# Substitutions in a minibinder against an archaeal HEPN domain protein

The target is an archaeal HEPN domain-containing protein, possibly one domain of a longer chain. The site spans a helical face, where nonpolar side chains lie among charged ones, and the neighbouring loops. The binder is a 66-residue minibinder with two helices.

Target sequence: MRIDKHIQKSIRFEETMQKLDDENDYETIVEICMLASAHYINASLHKIGRLRIDKDIKHNVLEGFLKREKPFDNSEEVSILIGRLERLRPSHVYGSGKNGEIARVAKECYFKIKQICEGIL

Starting binder: ESDDDDDDDDEAAVDKAFDQFLDALDKAKASGGKGSGDARKKVLKAFRKFLKAYDNQLDKEAKEEE

Predicted starting complex, target first:
Amino acid sequence: MRIDKHIQKSIRFEETMQKLDDENDYETIVEICMLASAHYINASLHKIGRLRIDKDIKHNVLEGFLKREKPFDNSEEVSILIGRLERLRPSHVYGSGKNGEIARVAKECYFKIKQICEGIL
Amino acid sequence: ESDDDDDDDDEAAVDKAFDQFLDALDKAKASGGKGSGDARKKVLKAFRKFLKAYDNQLDKEAKEEE
Repeated sequence: MRIDKHIQKSIRFEETMQKLDDENDYETIVEICMLASAHYINASLHKIGRLRIDKDIKHNVLEGFLKREKPFDNSEEVSILIGRLERLRPSHVYGSGKNGEIARVAKECYFKIKQICEGIL
Repeated sequence: ESDDDDDDDDEAAVDKAFDQFLDALDKAKASGGKGSGDARKKVLKAFRKFLKAYDNQLDKEAKEEE
């Protein structure tokens, strides 16, 4: 997927986050934050020449790829952030999360990833 | 020739599913939130359909690599 298309999808997902309710739509918010983050990360990887133009890395592989390959200076921070997003999807088992808190944490992870990726793009 | 329309078709399907999700979301907001149990089920269903279309596009790329 081209860089500009990745960014357009991330922006559209970000706009949709603002239409959703943190308390009632937290599952959808987490998924959207994950996809928007994955798009920004893939756009950045394409920009620095780490991916073929027609290849993207799936969101559930990004954490390990970034931790291992360290393709850019902030790769470890982005790896931690995307990994946190992945763990918000499968389970909120620890019992400490309110629905709104989970949505806010997911959005924080996305906006931090976005800021880092924008510095690369 | 429409050989390159395959990429367009996949993205169009993903975009269409997302538009359907947004439409379902707008309907849920119009219901005032409280009587919206059915509308919220439709929002979640539309979102899951979008997710499936999105993942299918990624799986297609992975298959061509291997």

All structures and binding effects here are computed predictions, not measurements.

Initially, binder F18, F21, F47, F50 and Y54 cover a patch including target F13, T16, I32 and L35, while binder E11, D15 and D19 pair with target K5, K9 and R12. Each step modifies the best design so far, called the parent sequence, and is compared with it.

## Step 1: L44M+Y54F

L44M+Y54F is predicted to weaken binding. On helix 2, binder L44 grazes target T28, whereas methionine finds no steady partner. F54 still touches target L35 but lacks the hydroxyl for Y54's hydrogen bond to target H39. That bond may matter, though the pair cannot be separated here.

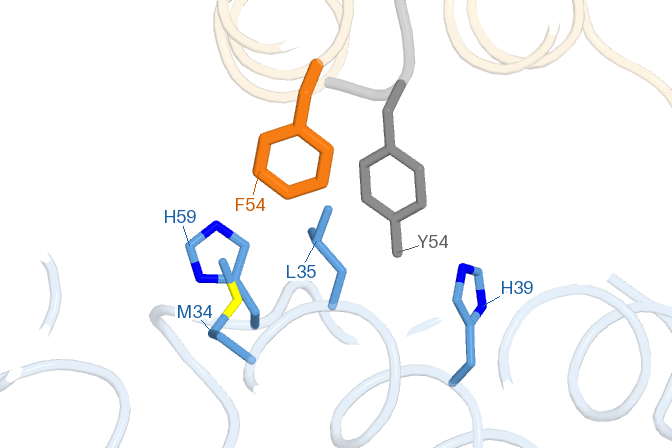
Y54F near target M34, L35, H39 and H59, with the old side chain gray, the new one orange and target residues blue. Here and below, any dashes link polar atoms that lie close in one sampled model; the discussion ignores those that don't recur across predictions.

## Step 2: L51I+E61Q

With L51I+E61Q, predicted affinity holds steady. Isoleucine rests against target E31 as leucine does. Glutamine removes a negative charge near target D56 but makes little contact. The parent stays.

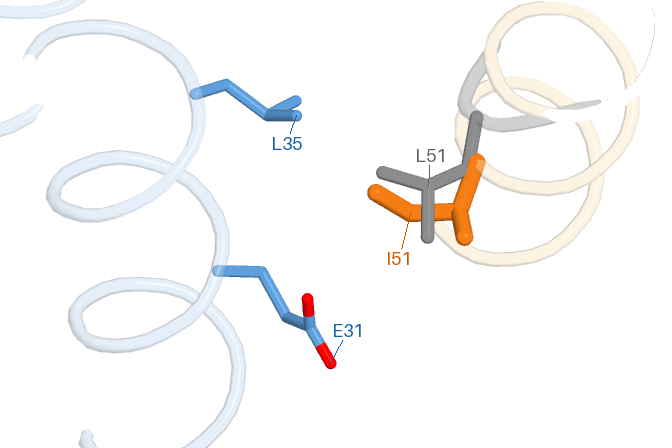
L51I beside target E31 and L35.

## Step 3: F47Y

F47Y is expected to bind worse than the parent. Binder F47, midway along helix 2, sits against target T28, E31 and I32; with tyrosine, the binder cannot be placed confidently. Perhaps this snug spot cannot accommodate a hydroxyl.

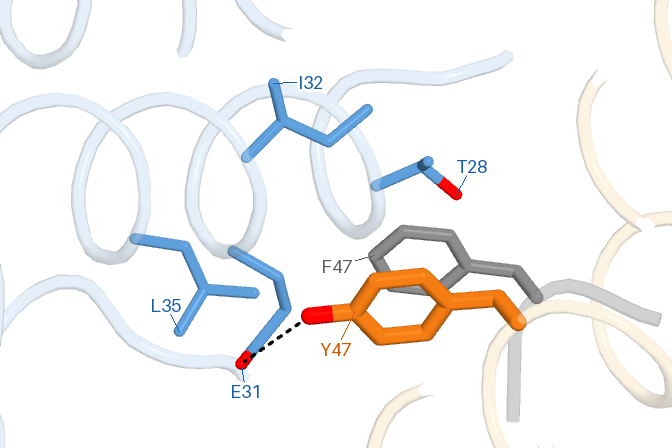
F47Y among target T28, E31, I32 and L35.

## Step 4: F18Y+F50D

Modelled binding is reduced by F18Y+F50D. On helix 1, binder Y18 gains hydrogen bonds to target T16 and the R12 backbone. However, D50 loses phenylalanine's contacts with target F13 and L35, and the binder shifts. A carboxylate suits that greasy surface poorly, making F50D the likelier cause.

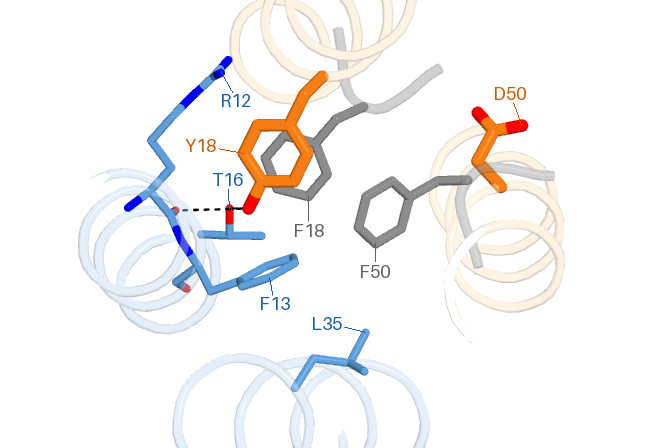
F18Y+F50D with target R12, F13, T16 and L35.

## Step 5: L25H

L25H is predicted to leave binding unchanged. On helix 1, histidine keeps leucine's contact with target L20, gives up target K19 and hydrogen-bonds to target D25. The trade seems even, and leucine stays.

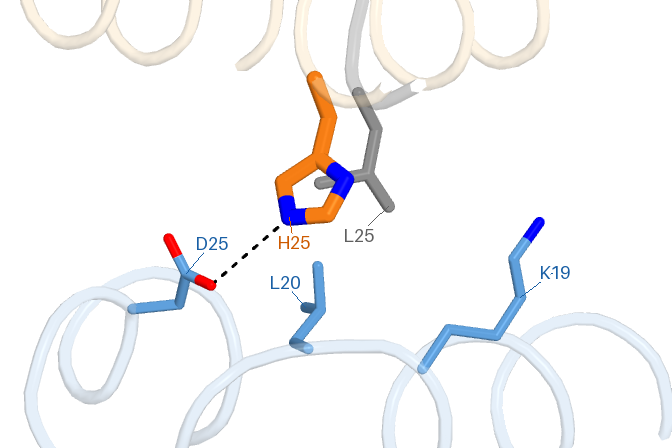
L25H near target K19, L20 and D25.

## Step 6: F21L

With F21L, predicted affinity falls. Binder F21 spans target T16, T28 and I32, while leucine reaches only target F13. Neighbouring contacts rearrange too, suggesting that the larger ring helps seat both helices.

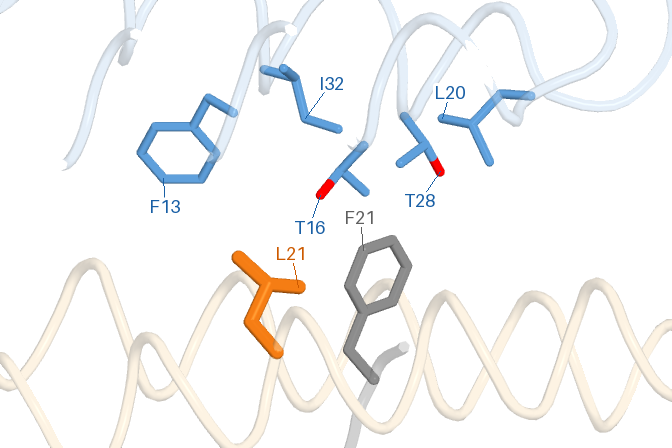
F21L with target F13, T16, T28 and I32.

## Step 7: E61K

E61K is expected to bind about as well as the parent. Lysine removes the like-charge pairing with target D56, yet only brushes that residue and target M1. Reversing the charge is apparently not enough, and it is not kept.

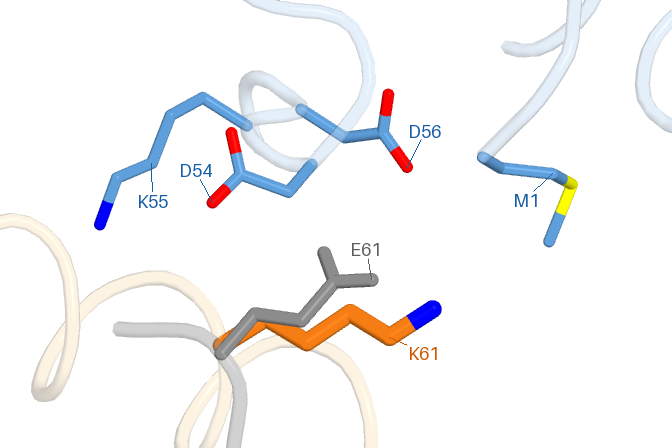
E61K near target M1 and D56.

## Step 8: A62V

Modelled binding with A62V is comparable to the parent's. Alanine, late in helix 2, has no steady partner, and valine merely grazes target D56. Alanine stays.

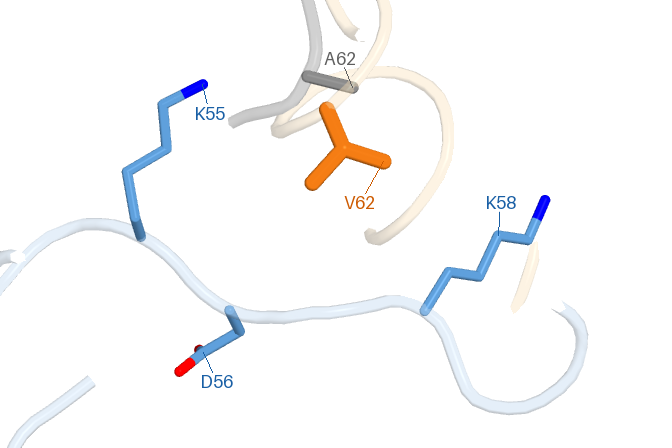
A62V near target K55, D56 and K58.

## Step 9: F50W+L51F

F50W+L51F is predicted to weaken binding. In the parent, binder F50 meets target F13 and L35, and binder L51 meets target E31. Enlarging both leaves no reliable docked arrangement. Crowding is plausible, but either substitution could be responsible.

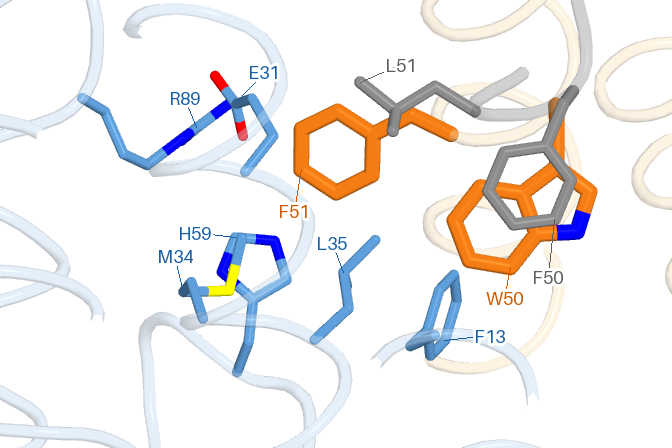
F50W+L51F with target F13, E31, M34 and L35.

## Step 10: F47V+Y54F

With F47V+Y54F, predicted affinity drops. Valine keeps target E31 but loses T28 and I32. Binder F54 touches target H39 without a hydrogen bond and leaves L35. A new salt bridge from binder R48 to target E31 apparently cannot compensate.

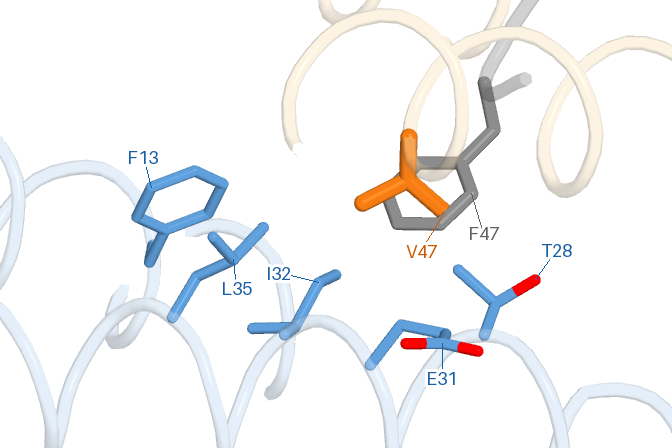
F47V among target T28, E31, I32 and L35.

## Step 11: L44M

L44M alone is expected to match the parent, which stays. Methionine skims target E27 and T28, much as leucine skims T28. This points to Y54F as the probable liability in step 1.

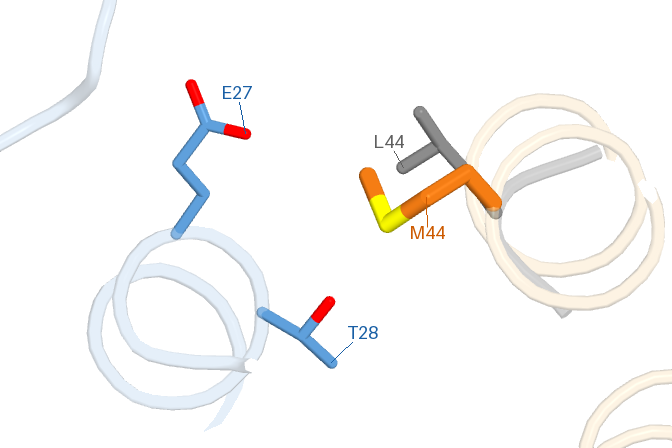
L44M beside target E27 and T28.

## Step 12: F18Y

F18Y alone gives comparable modelled binding and is not kept. Tyrosine preserves the ring's contacts with target R12, F13 and T16 and adds a hydrogen bond to T16. Its tolerance here implicates F50D in step 4.

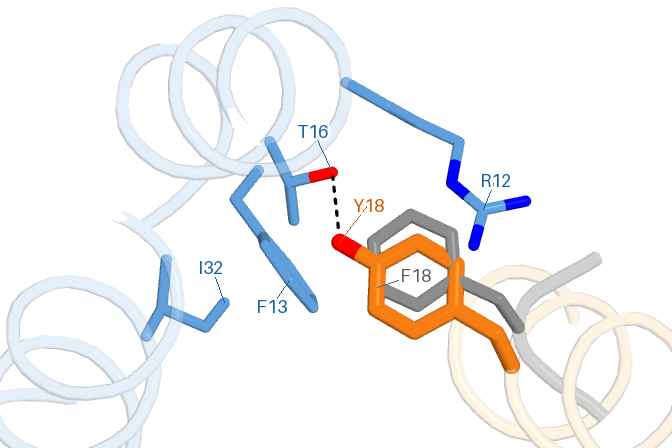
F18Y with target R12, F13, T16 and I32.

## Step 13: L58E+E66N

L58E+E66N is predicted to strengthen binding, and the pair enters the parent sequence. On helix 2, binder L58 simply leans on target K58. Glutamate keeps that contact and hydrogen-bonds to both the side chain and backbone of target H59. Binder position 66 has no steady partner before or after, so L58E is the likelier contributor, although it is not tested alone.

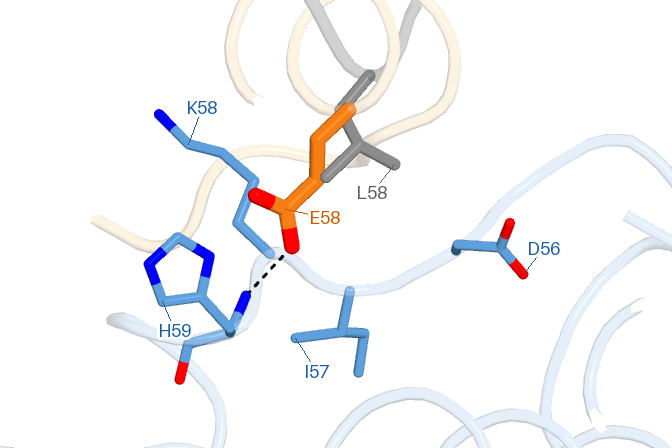
L58E near target K58 and H59.

## Step 14: A12D

With A12D, predicted affinity holds level. Neither side chain at this helix 1 position engages the target steadily, so alanine stays.

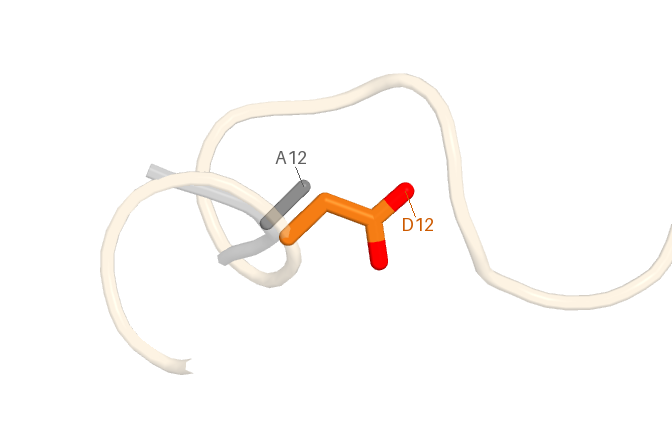
A12D, with no target residue close enough to show.

## Step 15: F47Y+E61D

F47Y+E61D is expected to bind worse than the parent. Binder Y47 touches target T28 and E31 but loses I32. Binder D61 keeps the parent's backbone hydrogen bond to target D56 and presses against it, still with a like charge. Step 3 makes F47Y the main suspect.

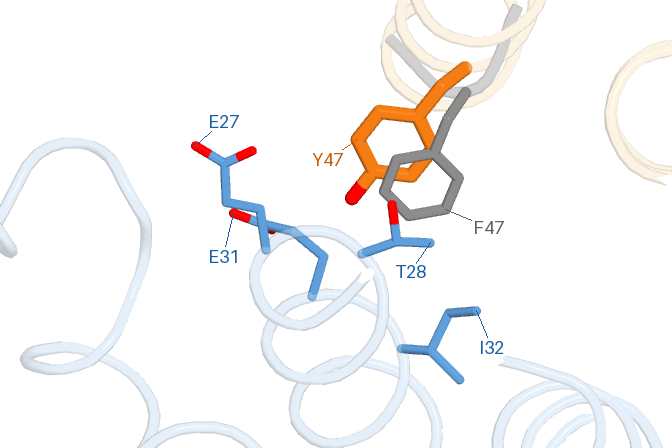
F47Y near target T28, E31 and I32.

## Step 16: S31A+E65P

Modelled binding is comparable with S31A+E65P. Neither binder position, one on helix 1 and one in the tail, holds a target contact before or after. The parent stays.

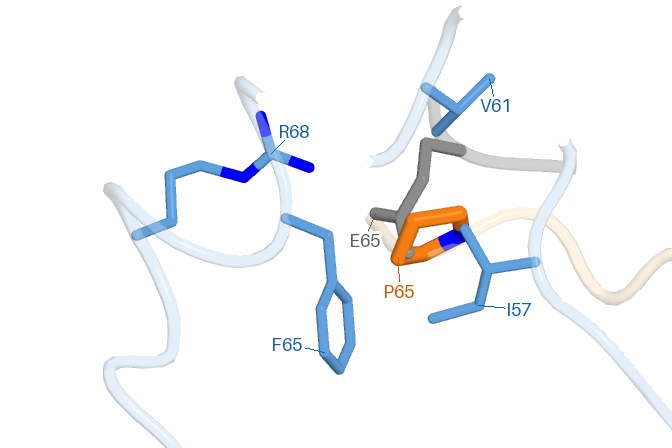
E65P with target I57, V61, F65 and R68.

## Step 17: E11Q+F18L

E11Q+F18L is predicted to weaken binding. Neutral glutamine loses binder E11's salt bridge to target K5. Leucine retains target R12 and F13 but misses T16 and I32, which F18 reaches in this parent. Either loss could matter.

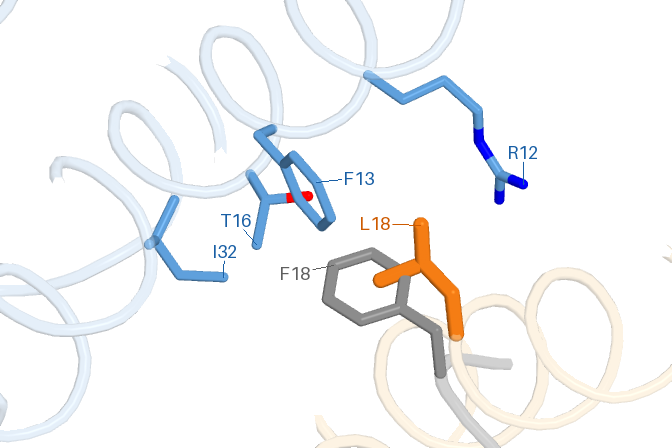
F18L with target R12, F13, T16 and I32.

## Step 18: E61L

With E61L, predicted affinity rises, and it joins the parent sequence. Leucine keeps the backbone hydrogen bond to target D56, removes the like charge and nestles against target M1 and D56. Elsewhere, binder Y54 reaches target F13, and binder D55 pairs with target K58. Since glutamine and lysine bring no predicted gain on the earlier parent, nonpolar contact probably matters more than charge removal alone.

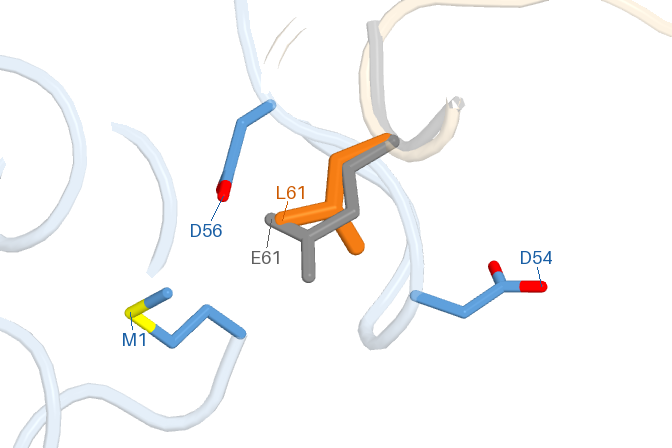
E61L near target M1, D54 and D56.

## Step 19: E64V

E64V is expected to bind better than the parent and is kept. Glutamate in the binder's tail has no steady partner, whereas valine lies against target D54 and K55 and hydrogen-bonds to K55 through its backbone. The rest of the tail settles too: binder E65's backbone bonds to target R52, while binder N66 bonds to the target R50 backbone and touches target L51. Swapping an acid for a compact nonpolar group may let the tail approach this partly acidic loop.

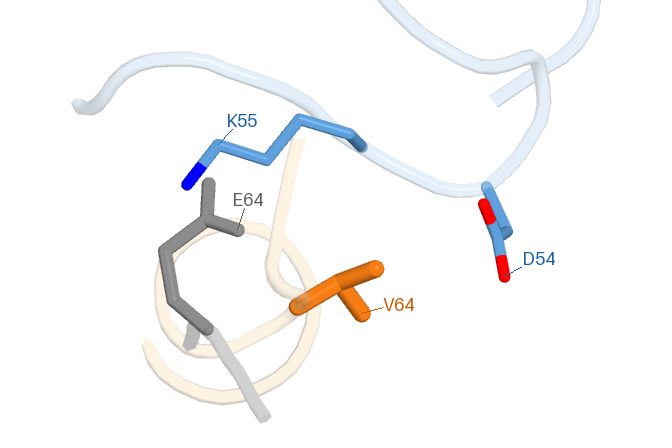
E64V beside target D54 and K55.

## The resulting design

The best design carries L58E+E61L+E64V+E66N. It is predicted to bind far better than the start, with a confidently modelled interface.

Final binder: ESDDDDDDDDEAAVDKAFDQFLDALDKAKASGGKGSGDARKKVLKAFRKFLKAYDNQEDKLAKVEN

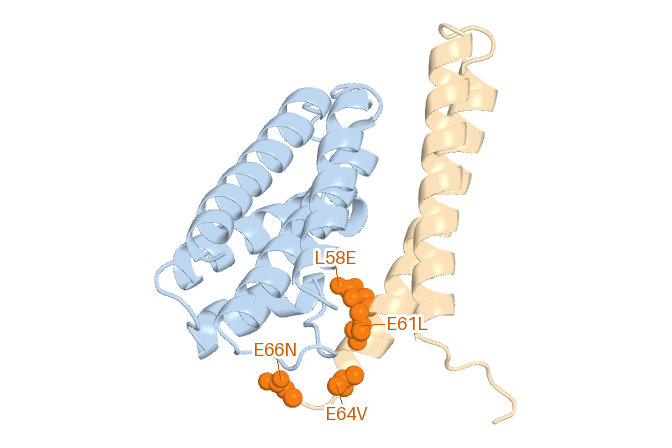
The final complex, with the target pale blue, the binder pale orange and substituted side chains as orange spheres.

## What this target wants

The predictions favor an aromatic core over target F13, T16, T28, I32 and L35: phenylalanine at binder positions 21, 47 and 50, phenylalanine or tyrosine at 18, and tyrosine at 54 to bond with target H39. Designs that shrink these rings, add a hydroxyl at 47, remove it at 54, or put aspartate or tryptophan at 50 are predicted to bind worse, though several of those changes appear only in pairs.

Around that core, the models retain binder acids at 11, 15 and 19 facing target K5, K9 and R12, and at 55 and 59 facing target K58. The substitutions tried at binder 12, 25, 31, 44, 62 and 65 make little predicted difference.

The predicted gains come from the binder's C-terminal end, along the target loop from R50 to K58. There the models favor glutamate at 58 to bond with target H59, alongside asparagine at 66, and nonpolar leucine at 61 and valine at 64 in place of acids near target D54 and D56.